Mutations in an antibody Fv modelled against a Niveispirillum toxin

The target is a type II toxin-antitoxin system RelE/ParE family toxin from Niveispirillum.

Target sequence: MPLVEFSQQADRDLIIIWRFIADNNKAAADALVRKLGKSARLYAQNPAMGRLSPQLGADIRCFPLGRYLIFYRPQPDGILVIRILHAARDIDAEFPHD

Starting Fv, numbered sequentially along each chain: VH: QVQLQQSGAELSKPGASVKMSCKASGYTFTSNLMHWIKQRPGQGLEWIGYIEPGFGKTEYNQNFKDKATLTADKSSSTAYMELSSLTSEDSAVYYCARDNYGLDYWGQGTTLTVSS VL: DIQLTQSPSSLAVSAGDNVTMSCKSSQSLLLELLRKNLLAWYQQKPGQSPKLLIYWASNRYSGVPDRFTGSGSGTDFTLTISRVQVEDLAIYYCHQDYSKATFGGGTKLEIK

The two are predicted to dock like this:
Amino acid sequence: MPLVEFSQQADRDLIIIWRFIADNNKAAADALVRKLGKSARLYAQNPAMGRLSPQLGADIRCFPLGRYLIFYRPQPDGILVIRILHAARDIDAEFPHD
Amino acid sequence: QVQLQQSGAELSKPGASVKMSCKASGYTFTSNLMHWIKQRPGQGLEWIGYIEPGFGKTEYNQNFKDKATLTADKSSSTAYMELSSLTSEDSAVYYCARDNYGLDYWGQGTTLTVSS
Amino acid sequence: DIQLTQSPSSLAVSAGDNVTMSCKSSQSLLLELLRKNLLAWYQQKPGQSPKLLIYWASNRYSGVPDRFTGSGSGTDFTLTISRVQVEDLAIYYCHQDYSKATFGGGTKLEIK
Repeated sequence: MPLVEFSQQADRDLIIIWRFIADNNKAAADALVRKLGKSARLYAQNPAMGRLSPQLGADIRCFPLGRYLIFYRPQPDGILVIRILHAARDIDAEFPHD
Repeated sequence: QVQLQQSGAELSKPGASVKMSCKASGYTFTSNLMHWIKQRPGQGLEWIGYIEPGFGKTEYNQNFKDKATLTADKSSSTAYMELSSLTSEDSAVYYCARDNYGLDYWGQGTTLTVSS
Repeated sequence: DIQLTQSPSSLAVSAGDNVTMSCKSSQSLLLELLRKNLLAWYQQKPGQSPKLLIYWASNRYSGVPDRFTGSGSGTDFTLTISRVQVEDLAIYYCHQDYSKATFGGGTKLEIK
């Protein structure tokens, strides 16, 4: 199976999202995490499927999941998820530059 | 460098309201939740709530739902907390803290004194 | 509501000693889907704001000396300070953000 890895920042993004939903509906929060895992595994099988986001970094791609965008870098054996951001946000302002 | 600069000490009377501020710098204000924490003299830390500054969404400790109101101004990168119907039990130091990997940066605290 | 119980409430040790303090949660803090324990440790020196020491139960925050070690999972967590130094005089708090954040009551560390 191709590997799906999460950066420390992506883990943090997901914990915040999960916690915010889970305070009112834990089952919905858990379901979102599971759906993200399933989608990330599909993109790990074909990392070129995601939309290029070169303004955020040369090899950064993204895919949607509900109200969120999942940003990743292709890896030799899968993908590295680097950020998970709400689609209605100003992505440039929320994305770390360094 | 990340900094959270809180407004100055407040002296208020019972029944009044007070609004204190927490100005963020050195990071993108809308990227992180902002928490507020109460500490009475000689006492432990008590979580008040947080605000997500991008959309203004809040979550509160049940004990503070009728006491505290959290807001944020994106244009000035400033979070606010308003405390209403003040009593002597509200006399404390109030901290703002950025949520990242834990509460990694804290303001210097705002001391509120409520005296009759 | 998730209650965090810290023990002991205070202790006094000599410089150079190793110290262990406990934080027990009324329910599991393990987010199983991500395999993360949502518990942190803070140090508050007299007259200062709290400082983050440990996040996710065992990760040292940047700049925290390696003599501070967090461990545990689920409901039982431990902060260990090896070779305690005089500047470690503080109150130590655990904190959970699994559900509507709460703090423990604190453990006061004194140096003889």

All structures and binding outcomes here are computed, and none has been tested by experiment.

Mutant 1. Heavy-chain G54→H alters a CDR-H2 glycine that has no stable contact with the target. With it in place, the binder is predicted to outperform the starting sequence. The histidine hydrogen-bonds to the backbone of target A88 and lies against R89, probably helping by filling unused space beside this loop. The mutant becomes the parent sequence.

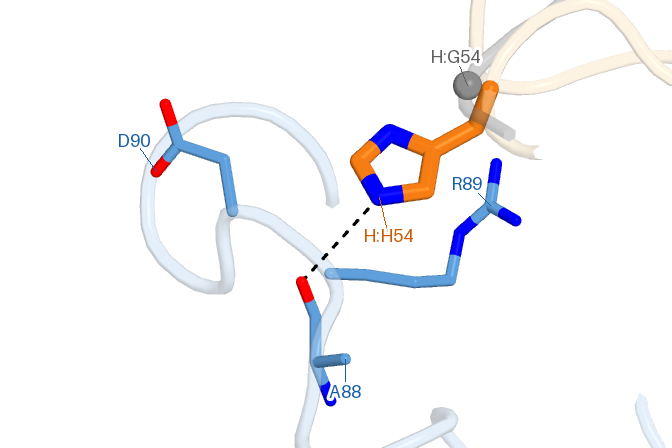
Heavy-chain G54→H beside target A88, R89 and D90, with the old side chain in gray, the new in orange and target residues in blue. In every panel, a dashed line is a polar contact in that particular model; the discussion ignores those that don't recur across predictions.

Mutant 2. In light-chain L31→F + K36→V + S99→Q, L31 originally rests on target W18, K36 touches I15 and forms a salt bridge with D11, and S99 grazes D23. The predicted classification is affinity-reducing, and the parent is kept. F31 adds contact with target I15 and Q99 bonds to the A22 backbone, but V36 only brushes I15. The lost salt bridge is a plausible cost, though it is not tested alone.

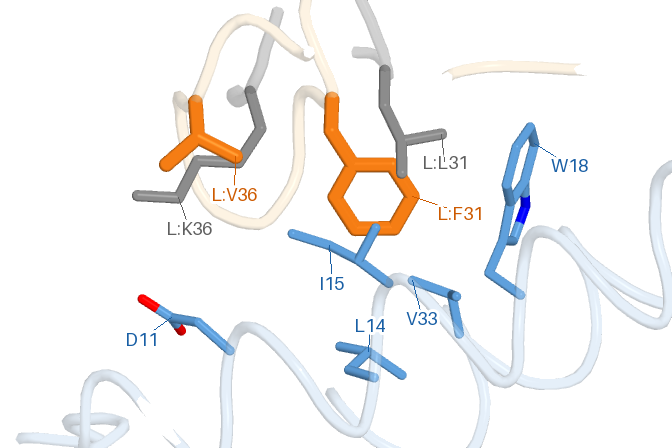
Light-chain L31→F + K36→V with target D11, L14, I15, W18 and V33.

Mutant 3. Heavy-chain H54→S + N100→K + light-chain K100→L replaces the histidine at target A88 and R89, an asparagine hydrogen-bonded to R12, and a lysine skimming D23. The computed call is worse, so the parent stands. Light-chain L100 gains contact with target D23, but S54 loses the A88 bond, and heavy-chain K100 puts a positive charge against R12. Either of the last two could account for the decline.

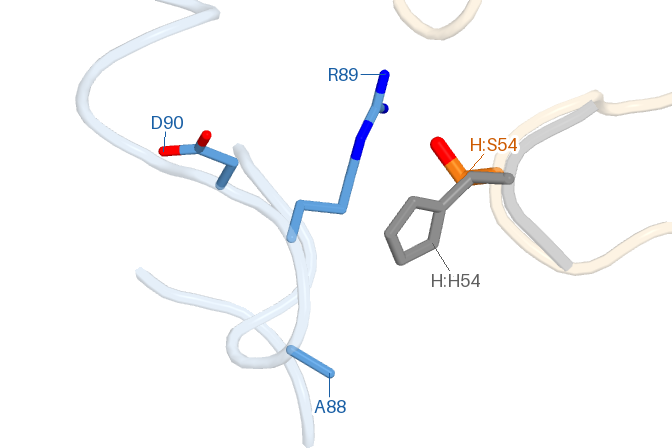
Heavy-chain H54→S with target A88, R89 and D90.

Mutant 4. Light-chain Y55→Q replaces a framework tyrosine that hydrogen-bonds to target Q8. Afterwards, the binder is predicted to hold the target far more loosely than the parent does, and the mutation is dropped. Q55 makes no lasting contact, and heavy-chain Y101 loses its hydrogen bonds to target Q9. Glutamine can form hydrogen bonds too, so the tyrosine's reach and rigid ring probably matter, perhaps also by supporting Y101.

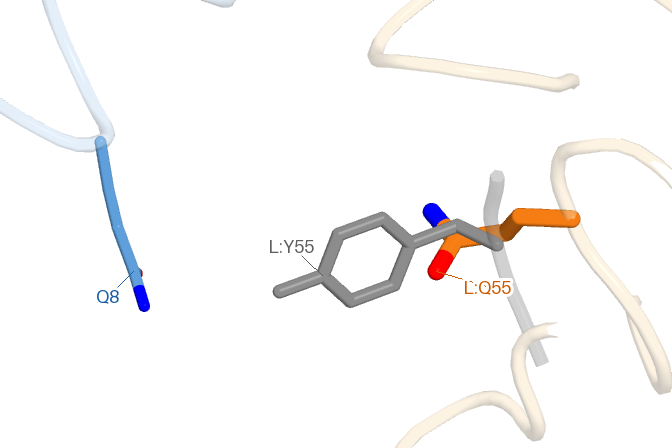
Light-chain Y55→Q beside target Q8.

Mutant 5. In heavy-chain K57→F + light-chain L31→I + W56→I, K57 originally lies against target F20 and bonds to its backbone, L31 touches W18, and W56 spans Q8, D11, R12 and I15. Applied to the parent, the set strongly disfavors predicted binding and is discarded. F57 and I31 still touch their partners, but I56 merely grazes target I15, and heavy-chain Y101 loses its hold on Q8 and Q9. Removing the broad indole ring from this helix face is the likeliest cause.

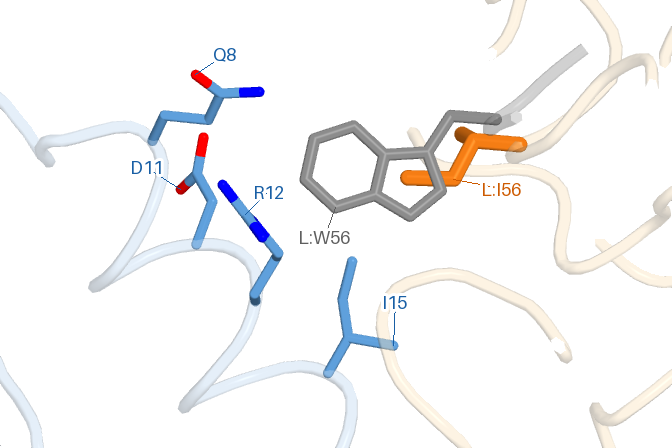
Light-chain W56→I with target Q8, D11, R12 and I15.

Mutant 6. Heavy-chain S31→K + Y101→E + light-chain L38→Y changes a serine hydrogen-bonded to target E94, a tyrosine engaging Q8, Q9 and R12, and a leucine against I15. When these enter the parent, predicted binding declines sharply, and they are not retained. The complex cannot be modelled reliably, so the new contacts are unknown. Loss of the Y101 ring or crowding at position 38 might contribute.

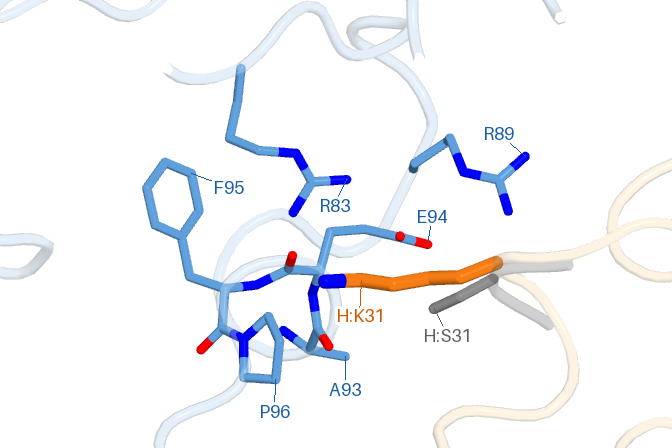
Heavy-chain S31→K, overlaid on the parent's pose, with target R83, R89, A93, E94, F95 and P96.

Mutant 7. In heavy-chain K57→V + N100→E + light-chain S99→D, the original residues respectively contact target F20, hydrogen-bond to R12 and brush D23. With these mutations in place, the binder is predicted to underperform the parent by a wide margin, and the parent is kept. No dependable binding geometry emerges. An aspartate near target D23 could be repelled, and valine may fall short of F20, but both ideas are conjecture.

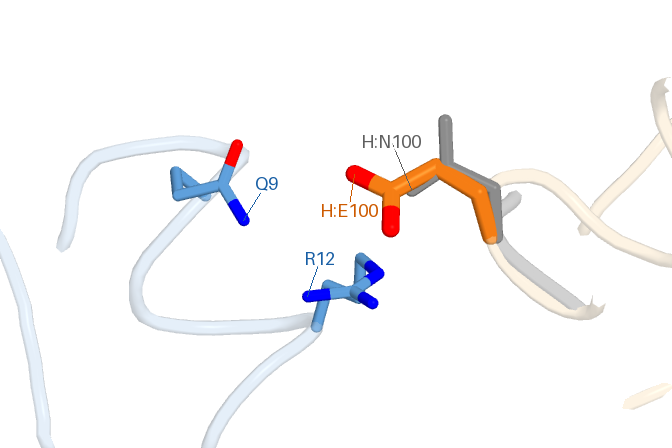
Heavy-chain N100→E, overlaid on the parent's pose, with target Q9 and R12.

Mutant 8. Light-chain L33→F + L34→P + W56→F replaces a leucine against target D30, V33 and R34, another against L14 and I15, and the tryptophan spanning Q8 to I15. The mutant is classed as affinity-reducing in the prediction and is set aside. F33 shifts toward target F6 and L14, P34 adds D11, and F56 retains only I15. A smaller ring seems unable to replace the tryptophan, although proline may also strain CDR-L1.

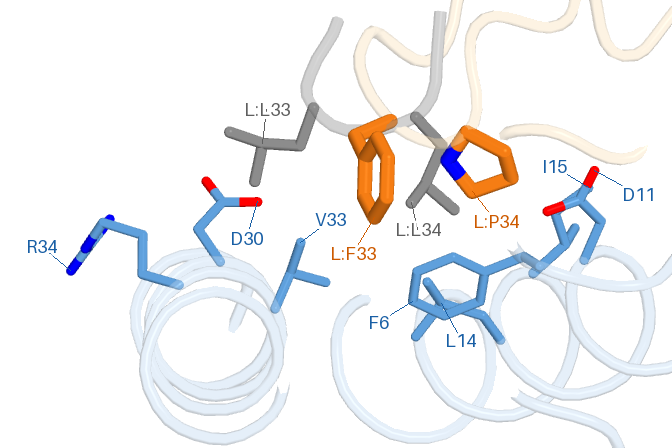
Light-chain L33→F + L34→P with target F6, D11, L14, I15, D30, V33 and R34.

Mutant 9. In heavy-chain S31→N + N32→Y + light-chain D97→K, S31 originally bonds to target E94, N32 skims R12, and D97 forms a salt bridge with R19. The predicted call is worse, leaving the parent unchanged. N31 bonds to target R89 and E94, and Y32 lies against R12. However, K97 brings a like charge close to R19, and heavy-chain H54 loses its contacts with A88 and R89. These costs plausibly outweigh the gains.

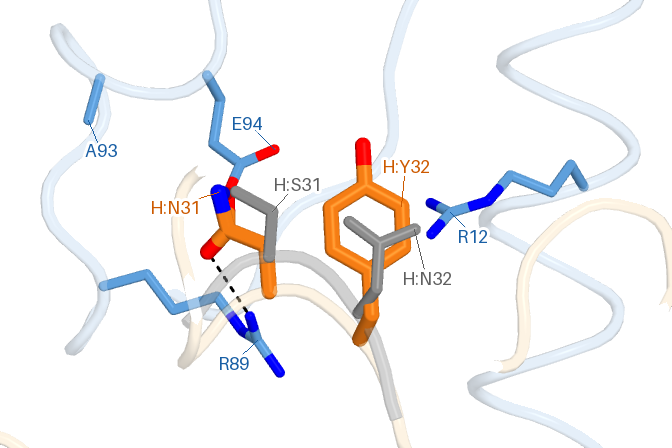
Heavy-chain S31→N + N32→Y with target R12, R89, A93 and E94.

Mutant 10. Heavy-chain L33→N + D99→E + N100→E alters a leucine against target F20, an aspartate paired with R19, and the asparagine bonded to R12. The binder is now expected to hold the target more tightly than the parent does, and it becomes the new parent. N33 only grazes target I16 and R19, while E99 keeps the R19 salt bridge and E100 adds one with R12. Matching both arginines with acidic CDR-H3 residues is the likely benefit, though no mutation is isolated. N100→E also occurs in mutant 7, whose decline therefore probably depends on the accompanying mutations.

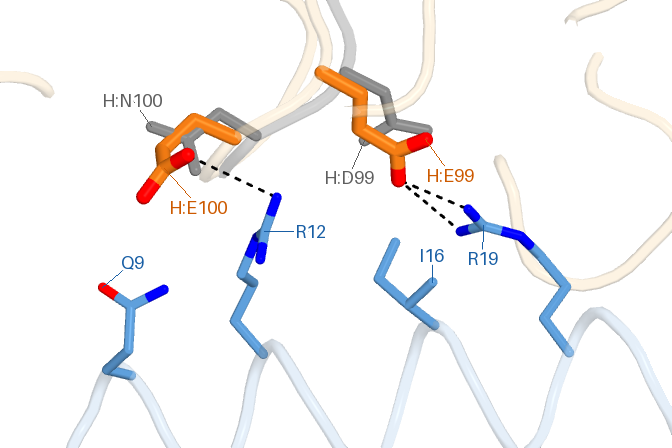
Heavy-chain D99→E + N100→E with target Q9, R12, I16 and R19.

Mutant 11. Heavy-chain N32→Q lengthens a CDR-H1 side chain that only just reaches target R12. Applied to the parent, it is about neutral for predicted binding and is not carried forward. Q32 gains a hydrogen bond to R12, which may add little because heavy-chain E100 already engages that arginine.

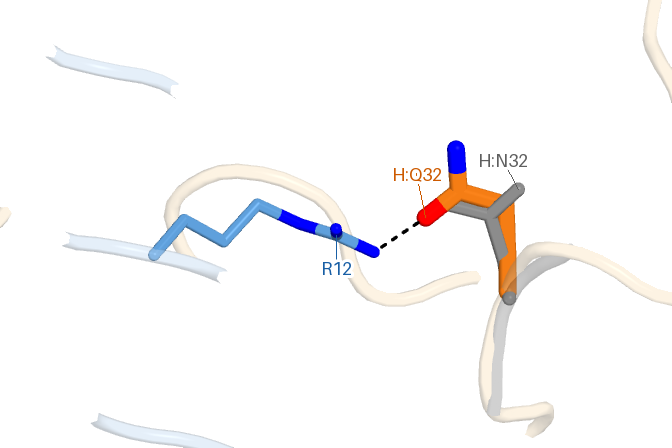
Heavy-chain N32→Q beside target R12.

Mutant 12. In heavy-chain T30→W + K57→M + light-chain S99→H, T30 originally bonds through its backbone to target R89, K57 rests on F20, and S99 brushes D23. When these are introduced, predicted binding declines steeply, and the parent is kept. The modelled complex is too uncertain to reveal contacts. The bulky rings may fit poorly, but the cause remains open.

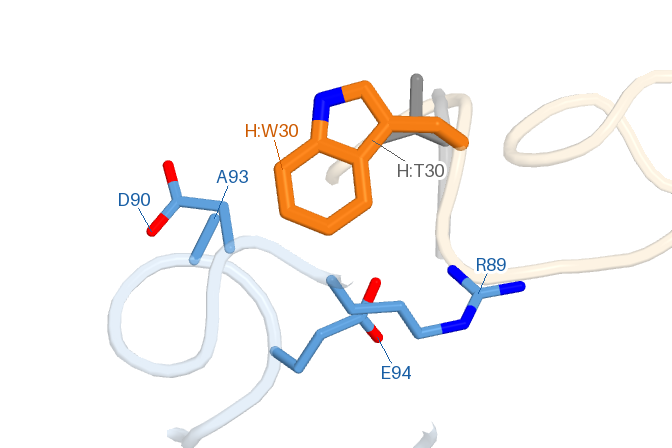
Heavy-chain T30→W, overlaid on the parent's pose, with target R89, D90, A93 and E94.

Mutant 13. Heavy-chain E52→D + light-chain D97→E + K100→R changes acidic residues paired with target R89 and R19, respectively, and a lysine skimming D23. With these in place, the binder is predicted to outperform the parent, which it replaces. D52 keeps the R89 salt bridge, E97 retains only a backbone hydrogen bond to R19, and R100 lightly touches D23 and N24. Light-chain S99 gains a hydrogen bond to target D23. That bond may help, but with a salt bridge also lost, the contacts do not clearly explain the gain.

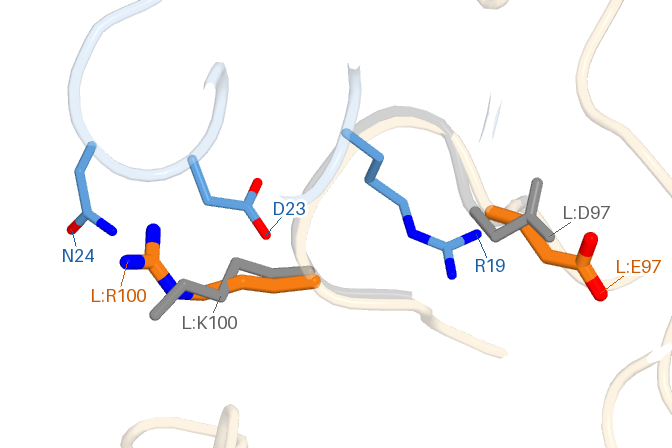
Light-chain D97→E + K100→R with target R19, D23 and N24.

Mutant 14. Light-chain L31→F replaces the CDR-L1 leucine resting on target W18. Its predicted classification is affinity-neutral, and the parent is retained. F31 also reaches target L14 and I15, but light-chain L33 and K36 lose close contact with D30 and D11, respectively, so gains and losses may cancel. Although the parent differs, this suggests that the decline in mutant 2 comes from K36→V or S99→Q.

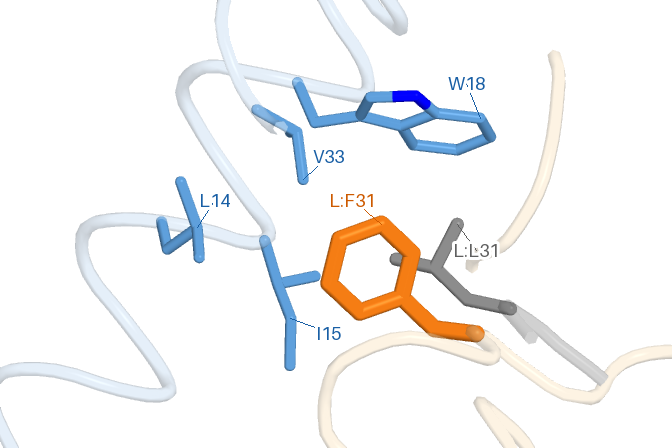
Light-chain L31→F with target L14, I15, W18 and V33.

Mutant 15. In heavy-chain H54→Q + F55→Y + Y101→W, H54 originally engages target A88 and R89, F55 covers H86, A88 and R89, and Y101 lies along Q8, Q9 and R12. The computed call is worse, and the parent stays. Q54 and Y55 touch only target R89, while W101 keeps the tyrosine's neighbors but loses its bond to the Q9 backbone. Reduced coverage of the target loop and the lost hydrogen bonds probably contribute together.

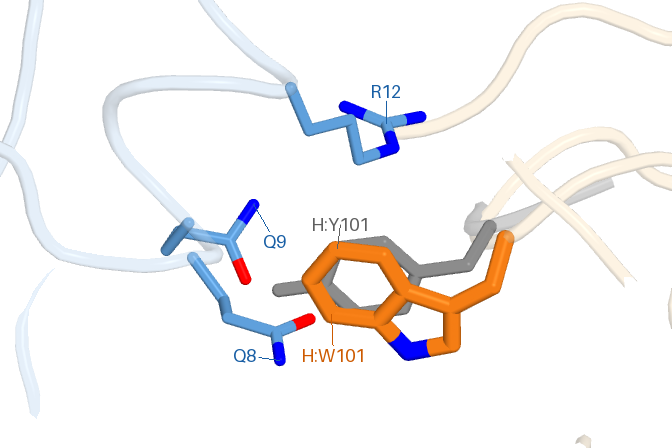
Heavy-chain Y101→W with target Q8, Q9 and R12.

The best design is mutant 13, which combines heavy-chain L33→N + E52→D + G54→H + D99→E + N100→E with light-chain D97→E + K100→R. It is predicted to bind far better than the starting Fv, with a confidently modelled interface.

Final sequence: VH: QVQLQQSGAELSKPGASVKMSCKASGYTFTSNNMHWIKQRPGQGLEWIGYIDPHFGKTEYNQNFKDKATLTADKSSSTAYMELSSLTSEDSAVYYCAREEYGLDYWGQGTTLTVSS VL: DIQLTQSPSSLAVSAGDNVTMSCKSSQSLLLELLRKNLLAWYQQKPGQSPKLLIYWASNRYSGVPDRFTGSGSGTDFTLTISRVQVEDLAIYYCHQEYSRATFGGGTKLEIK

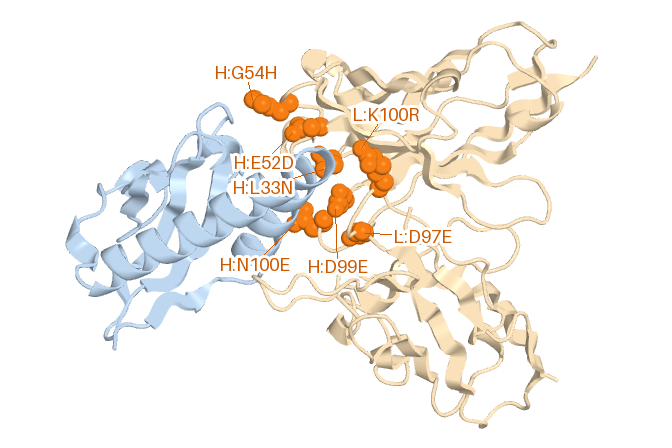
The final complex, with the target in pale blue, the binder in pale orange and side chains that differ from the start as orange spheres.

Against this target, the predictions favor aromatic side chains along the helix bearing Q8, Q9, R12 and I15, supplied by light-chain Y55 and W56 and heavy-chain Y101. They favor complementary charges: acidic heavy-chain residues 52, 99 and 100 facing target R89, R19 and R12, respectively, and light-chain K36 facing D11. Light-chain L31, L33, L34, L38 and Y98 cover the hydrophobic surface of target L14, I15, W18 and V33, with phenylalanine tolerated at position 31. Heavy-chain H54 and F55 suit the target's H86–R89 stretch, and the histidine is the only gain demonstrated by a single mutation.

The predictions disfavor replacing light-chain Y55 with glutamine. Less directly, because the evidence comes from combined mutations, they argue against shrinking light-chain W56, placing lysine beside target R12 or R19, and replacing heavy-chain K57 at target F20 or light-chain S99 at D23. Extra contact with an already engaged residue, such as target R12, need not improve predicted binding.